The starting design is a nanobody directed at a thioredoxin-like fold domain-containing protein from Flavobacteriales. Residues are numbered sequentially along each chain, not by an antibody scheme.

Target: MIRFCFILFACCFAFTARAQVEWISLDELSDRMEGNPKPVFVFIHAPWCGYCRMMEKNVFTDGEVGRGINQDYYSISIDAENSDTLLYRGVLYPPDVQPNGKMINRLAKQIGEVDGKLTFPTCVFLDTNLVVRAQYNSYLKKSELTHILKTLTK

Starting nanobody: QVQLQESGGGLVQAGGSLRLSCTASGRTFNIELMGWFRQAPGKDREFVAAIVLSNDYTDNAGSVKGRFTISRDNAKNTVYLQMNSLKPEDTAVYYCAAKWRKIVSSLKYMDYWGQGTQVTVSS

Predicted starting complex, target first:
């Protein structure tokens, strides 16, 4: 009786697979793009950005958002204060050094500026050639992100 | 598939100079960038310098800028690190590293590593 009930409950709960945005590294993105080119979703954030933490907690963990993004996009998350030097098609891109000594990640700056200003959070959609297709420089609710995904994949 | 061999490490007094060499062998035609990293006792490995083999563009860590110069000899598949004005803080194991061609990548992580050569700077 009890063992049979546990088997039934286990079967009922076996479908709780987590469906959230799958973040990959920049190096892994390069490897995947060579074998299977796909559009790229970019989340640009900063350590002090409260709205960025809220999007991470409430939007990118949502099952519908995760399924929608992971189906058609590779996804990367960029800390804008990451000071790595980047290599892109044989060219070195050191971080941008601000007057106050703060370093801005070069990729975040190149693709994330809207009207000459980089703000957080910013979401960027790149096509399969890594060309900017759309930029959103505000908090996106899960419904807004889902709508954007359906609009762009057409 | 790619082998990296460092040489030129040793003991030197503060203010002195050393030149490190790294020779690559094997399937080197896919290597886009070579560089140097170092690891002091009890610390994480850190970036020192890199050179792009197709165009000789370089980057140096801020802590060594103006003192260290990376260069290469294409005919010998060799990169060099000229280290001038050495300080005790430069004491570390120095590793040669290489990265194969990719569309985009970070220099923080490399695909091939040498065994390392010890550099010791006495006060």
């Amino acid at each position: 009786m009890i063992r049979f009930c546990f088997i039934l409950f286990a079967c009922c709960f076996a479908f709780t697979a987590r469906a959230q945005v799958e973040w990959i590294s920049l190096d892994e993105l390069s490897d995947r793009m060579e074998g299977n080119p796909k559009p790229v979703f970019v989340f640009i954030h900063a350590p002090w950005c409260g709205y960025c933490r809220m999007m991470e907690k409430n939007v990118f963990t949502d099952g519908e958002v995760g399924r929608g993004i992971n189906q058609d996009y590779y996804s990367i998350s960029i800390d804008a204060e990451n000071s790595d030097t980047l290599l892109y098609r044989g060219v070195l891109y050191p971080p941008d050094v601000q007057p106050n000594g703060k370093m801005i990640n070069r990729l975040a700056k190149q693709i994330g500026e809207v009207d000459g200003k980089l703000t957080f959070p910013t979401c960027v959609f790149l096509d399969t050639n890594l060309v900017v297709r759309a930029q959103y420089n505000s908090y996106l609710k899960k419904s807004e992100l889902t709508h954007i995904l359906k609009t762009l994949t057409k | 598939q790619v082998q990296l061999q460092e040489s030129g490490g040793g003991l030197v007094q503060a203010g002195g100079s050393l030149r490190l060499s790294c020779t690559a062998s094997g399937r080197t035609f896919n290597i886009e960038l070579m560089g140097w990293f170092r690891q002091a006792p009890g610390k994480d490995r850190e970036f020192v310098a890199a050179i792009v083999l197709s165009n000789d563009y370089t980057d140096n860590a801020g802590s060594v800028k103006g003192r260290f110069t990376i260069s290469r000899d294409n005919a010998k598949n060799t990169v060099y690190l000229q280290m001038n004005s050495l300080k005790p803080e430069d004491t570390a194991v120095y590793y040669c590293a290489a990265k194969w061609r990719k569309i985009v990548s970070s220099l923080k992580y490399m695909d091939y590593w040498g065994q390392g050569t010890q550099v010791t700077v006495s006060s």

The nanobody's CDR3 lies along a target strand, with Ile103, Ser105 and Leu107 hydrogen bonding backbone to backbone with target Arg89, Leu87 and Thr85, respectively. Its Lys99 and Lys102 form salt bridges with Asp27 on a target helix. CDR1 rests on target Leu87, while CDR2 reaches target Thr85, Gly90 and Leu92. All structures here are computed, not measured, and the effect of each change is inferred from how a predictive model scores the interface.

## Mutant 1

Changing Arg101 to Lys and Ser105 to Gly, both in CDR3, is predicted to boost binding. Arg101 only grazes target Glu34, and lysine finds no steady partner. Gly105 keeps the serine's hydrogen bond to target Leu87, which needs only backbone atoms. These contacts leave the gain unexplained. The mutant becomes the baseline.

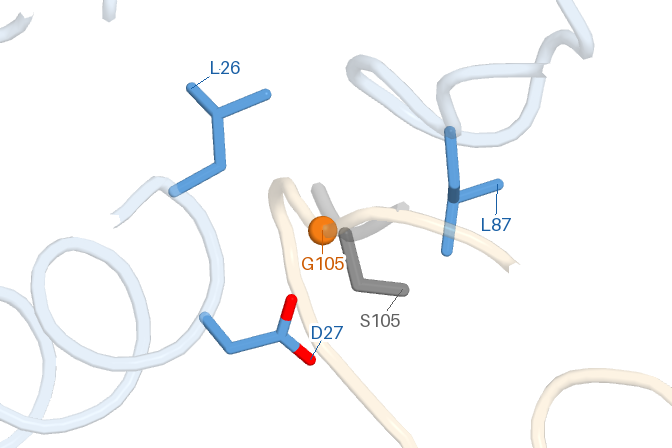
Ser105 to Gly near target Leu26, Asp27 and Leu87, with the old side chain gray, the new one orange and target residues blue. These views use one predicted model apiece and draw its polar contacts as dashes; the description keeps to bonds found in a majority of the models.

## Mutant 2

Leu33 to Phe, Lys102 to Asn and Ile103 to Leu together are far inferior by the score. The model cannot place this mutant reliably. In the baseline, Leu33 rests on target Leu87, Lys102 pairs with target Asp27 and Asp31, and Ile103 hydrogen bonds to target Ser30 and Arg89. Lost charge or altered shape could be responsible, and the baseline stands.

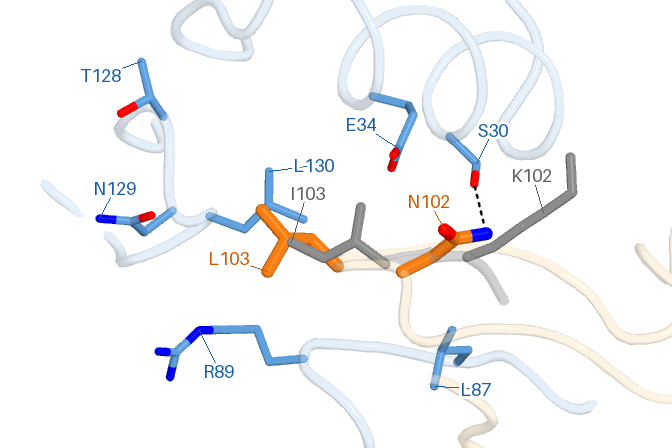
Ile103 to Leu and Lys102 to Asn, with target Ser30, Arg89 and Leu130.

## Mutant 3

Glu32 to Lys with Leu107 to Ser is predicted to diminish binding sharply, leaving the pose uncertain. The first change reverses a CDR1 charge beside target Leu87. The second puts a small polar group where leucine lies against target Thr85 and Leu92, plausibly giving up nonpolar contact. Neither is kept.

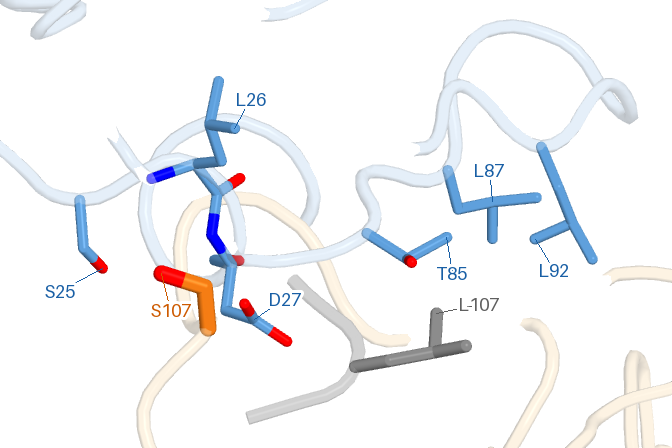
Leu107 to Ser, overlaid on the baseline pose, near target Thr85, Leu87 and Leu92.

## Mutant 4

Replacing Tyr57 with Ile and Gly105 with Tyr gives a much inferior score. No dependable pose emerges. In the baseline, Tyr57 of CDR2 covers target Val91 and Leu92. Gly105 lies backbone to backbone with target Leu87, where an aromatic ring may not fit. Both changes are dropped.

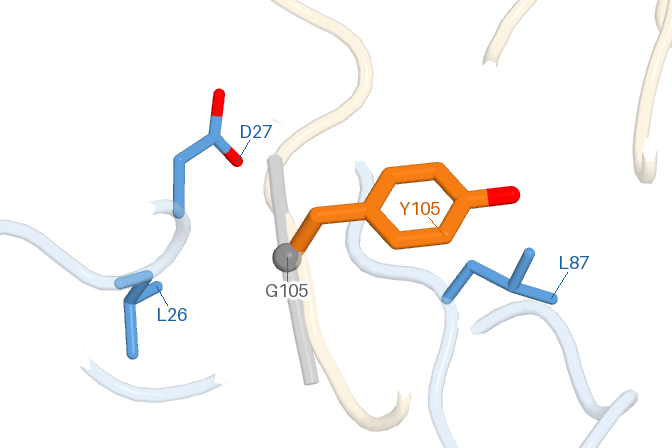
Gly105 to Tyr beside target Leu26, Asp27 and Leu87.

## Mutant 5

Val104 to Asn and Leu107 to Gly bring a large predicted loss of binding. With no trustworthy pose, only the old contacts offer clues. Val104 sits against target Leu26, Ser30 and Tyr88, a largely nonpolar patch that may suit an amide poorly. Gly107 has no side chain to lay on target Thr85. The baseline is retained.

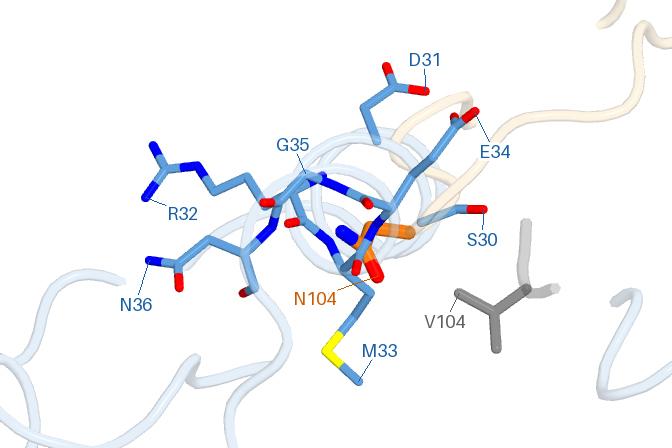
Val104 to Asn, overlaid on the baseline pose, with target Ser30, Asp31 and Met33.

## Mutant 6

The mutant carrying Glu32 to Trp and Val104 to Lys is markedly inferior by the score. Its placement is unresolved. Tryptophan adds bulk beside target Leu87, and lysine brings a charge to the patch around target Leu26 and Tyr88, where shedding its water would be costly. Either could matter, and both are discarded.

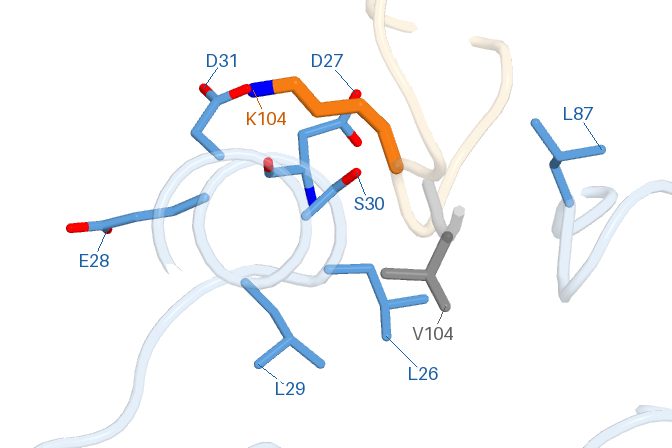
Val104 to Lys, overlaid on the baseline pose, near target Leu26, Leu29 and Ser30.

## Mutant 7

Glu32 to Gln, Lys102 to His and Gly105 to Gln are predicted to diminish binding greatly. The complex again has no reliable arrangement. Histidine, mostly neutral, is a poor substitute for lysine opposite target Asp27 and Asp31. Gln105 may crowd the backbone pairing with target Leu87, which Glu32 also touches in the baseline. None is carried forward.

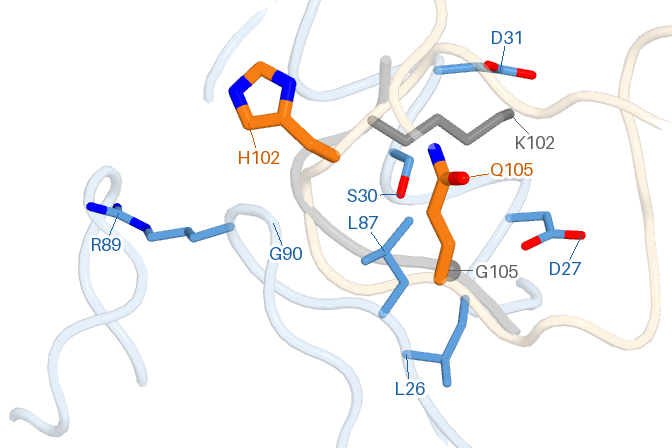
Gly105 to Gln and Lys102 to His, with target Asp27, Asp31 and Leu87.

## Mutant 8

With Glu32 to Asn and Ser106 to Asn, the design is far superior by the score. Asn106 keeps the serine's backbone hydrogen bond to target Asp27, adds a hydrogen bond to target Asp84, and nestles against Asp84 and Leu86. Its longer reach plausibly helps, although the other change may contribute. Asn32 lets go of target Leu87, and binder Asp59 loses its bond to target Thr85. This is the new baseline.

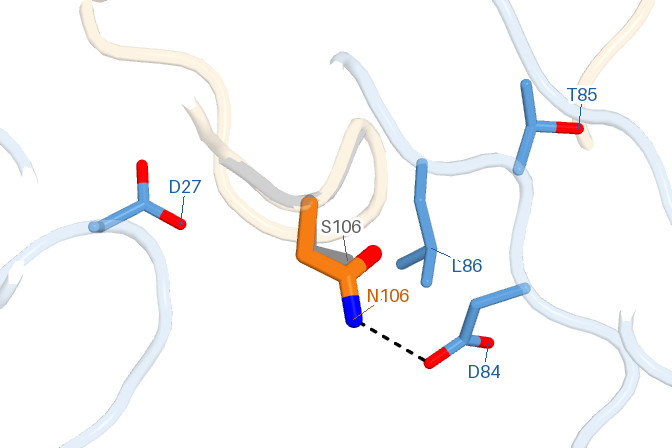
Ser106 to Asn among target Asp27, Asp84, Thr85 and Leu86.

## Mutant 9

Asp59 to Phe, Leu107 to Thr and Lys108 to Arg make a much inferior mutant by the score. The model settles on no firm pose. Phenylalanine adds bulk where Asp59 meets target Leu92 and Pro94, threonine puts a hydroxyl into the leucine's nonpolar site, and arginine enlarges the group beside target Asp84. Their effects cannot be separated, and the baseline stays.

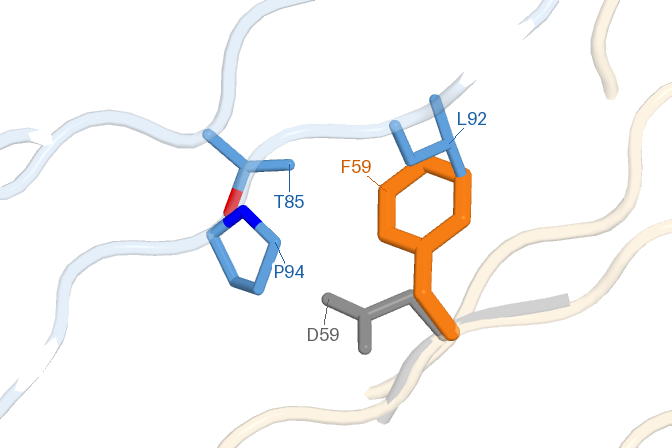
Asp59 to Phe, overlaid on the baseline pose, near target Thr85, Leu92 and Pro94.

## Mutant 10

Predicted binding diminishes steeply when Lys99 changes to Arg and Asn106 to Ala. The pose becomes doubtful. Alanine lacks the amide that can bond to target Asp84 and offers less surface to target Leu86. Arginine keeps the charge opposite target Asp27 but alters its geometry. The pair is set aside.

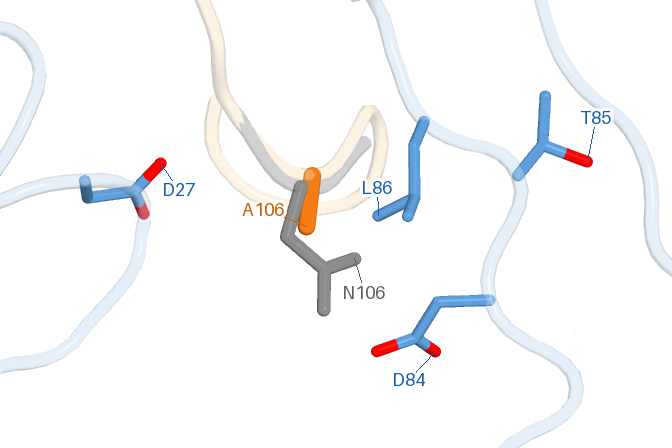
Asn106 to Ala with target Asp27, Asp84 and Leu86.

## Mutant 11

Val52 to Leu combined with Leu107 to Tyr is far inferior by the score. Tyr107 preserves the leucine's contacts with target Thr85 and Leu92, but residue 52 shifts from target Leu92 to Leu87. Elsewhere in CDR2, Asn55, Tyr57 and Asp59 lose contacts with target Gly90, Val91 and Leu92, respectively. The added bulk may displace this loop at a cost that new CDR3 contacts do not repay. The baseline holds.

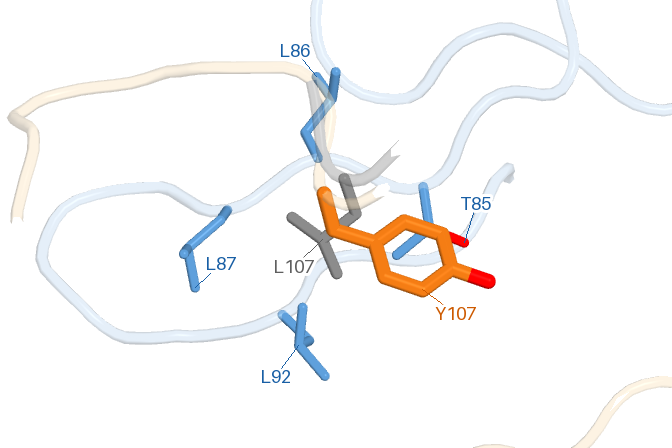
Leu107 to Tyr beside target Thr85, Leu87 and Leu92.

## Mutant 12

Three changes, Tyr57 to Asn, Val104 to Gly and Leu107 to Val, are predicted to boost binding. Asn57 trades the ring's packing for a hydrogen bond to the backbone of target Leu92. Gly104 only brushes the patch that valine filled, and Val107 keeps target Thr85 while releasing Leu92.

Binder Val52 now reaches target Gly90, and binder Asp59 regains its bond to target Thr85, though Lys102 loses its salt bridge to target Asp31. Smaller side chains may let the surfaces settle closer together. All three enter the baseline.

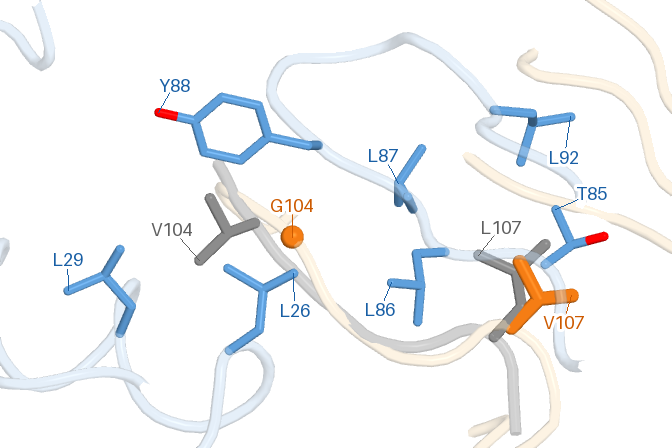
Val104 to Gly and Leu107 to Val, with target Leu26, Thr85, Tyr88 and Leu92.

## Mutant 13

Thr58 to Tyr, Ile103 to Thr and Asn106 to Arg are predicted to diminish binding severely. In the baseline, Ile103 sits among target Leu29, Ser30, Met33, Tyr88 and Leu130 and pairs with the Arg89 backbone. Threonine loses all of this. Arg106 forms a salt bridge with target Asp84 but gives up target Asp27 and Leu86, while residue 58 stays peripheral. One ion pair apparently cannot offset these losses, and the mutant is rejected.

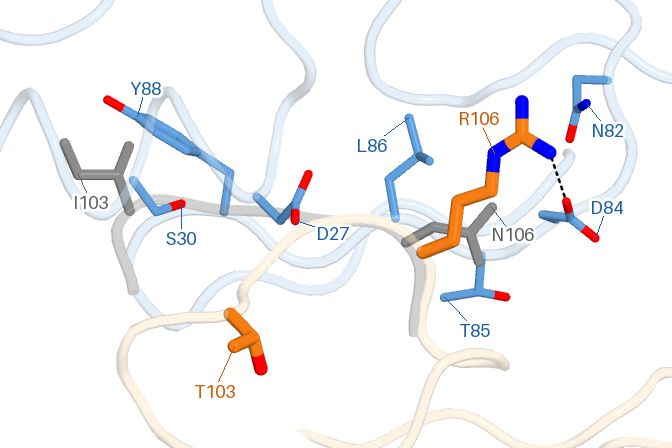
Asn106 to Arg and Ile103 to Thr, with target Asp27, Ser30, Asp84 and Tyr88.

## Mutant 14

Changing Val52 to Lys, Asp59 to Glu and Gly104 to Gln yields a far inferior score. No credible pose is found. All three lengthen side chains: lysine brings charge toward target Gly90 and Leu92, glutamate may overshoot target Thr85, and glutamine faces target Leu26 and Tyr88. The baseline remains.

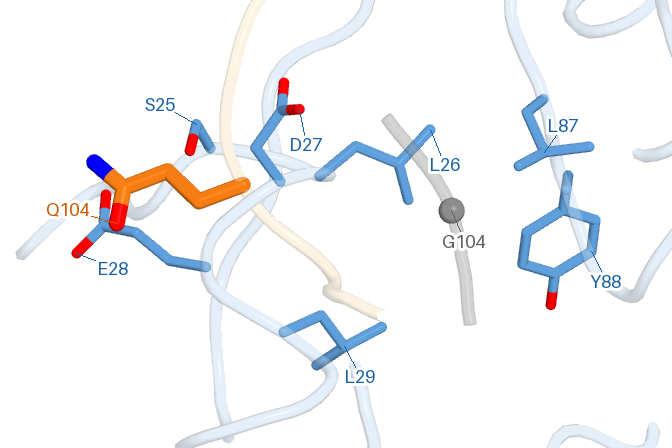
Gly104 to Gln, overlaid on the baseline pose, near target Leu26, Leu87 and Tyr88.

## Mutant 15

Val52 to Ile with Ile103 to Glu is inferior by the score. Glu103 hydrogen bonds through its backbone to target Ser30, Arg89 and Gly90 but abandons the hydrophobic pocket. Ile52 shifts from target Gly90 to Val91, and binder Asn55 loses its bond to Gly90. Lys102 gains salt bridges to target Asp27 and Asp31, which seem insufficient compensation. Neither change is adopted.

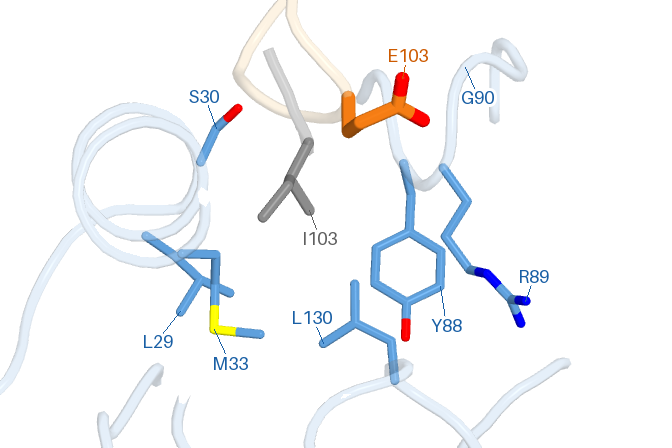
Ile103 to Glu among target Leu29, Met33, Tyr88 and Leu130.

## Mutant 16

Gly104 to Val, Val107 to Leu and Tyr109 to Asp are predicted to diminish binding. The restored valine and leucine recover their old packing, but Ile103 loses target Leu29, Met33 and Tyr88, suggesting that residues 103 and 104 compete for space. Asp109 also places a negative charge near target Asp27, where repulsion is likely. The baseline is unchanged.

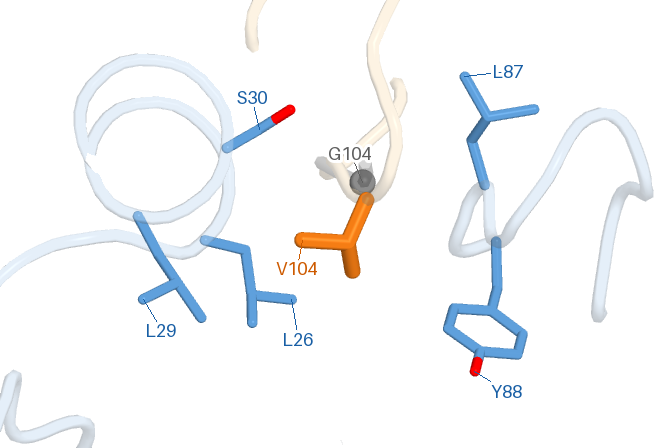
Gly104 to Val beside target Leu26, Leu29, Ser30 and Tyr88.

## What the target favors

The best design is mutant 12, far superior to the start by the score and with a confidently modelled interface. It carries Asn32, Asn57, Lys101, Gly104, Gly105, Asn106 and Val107.

Final nanobody: QVQLQESGGGLVQAGGSLRLSCTASGRTFNINLMGWFRQAPGKDREFVAAIVLSNDNTDNAGSVKGRFTISRDNAKNTVYLQMNSLKPEDTAVYYCAAKWKKIGGNVKYMDYWGQGTQVTVSS

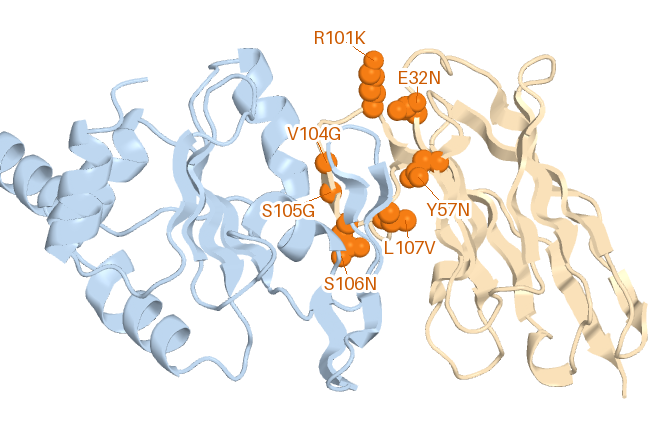
The final complex, with the target pale blue, the nanobody pale orange and side chains that differ from the start as orange spheres.

Because the changes come in groups, preferences at single positions are inferences. The predictions favor a CDR3 whose residues 103, 105 and 107 pair with the backbone of target Arg89, Leu87 and Thr85. Isoleucine at 103 fills the pocket around target Leu29, Met33, Tyr88 and Leu130, with glycines at 104 and 105 apparently leaving it room. Asparagine at 106 links target Asp27, Asp84 and Leu86, and a modest aliphatic residue suits 107. Lysines at 99 and 108 complement target Asp27 and Asp84.

In CDR2, the favored side chains are compact: Val52 for packing, and Asn55, Asn57 and Asp59 for hydrogen bonds to target Gly90, Leu92 and Thr85. The predictions argue against bulk at binder positions 52, 105 and 107, polar side chains at 103, 104 and 107, negative charge near target Asp27, and salt bridges gained at the expense of the hydrophobic pocket.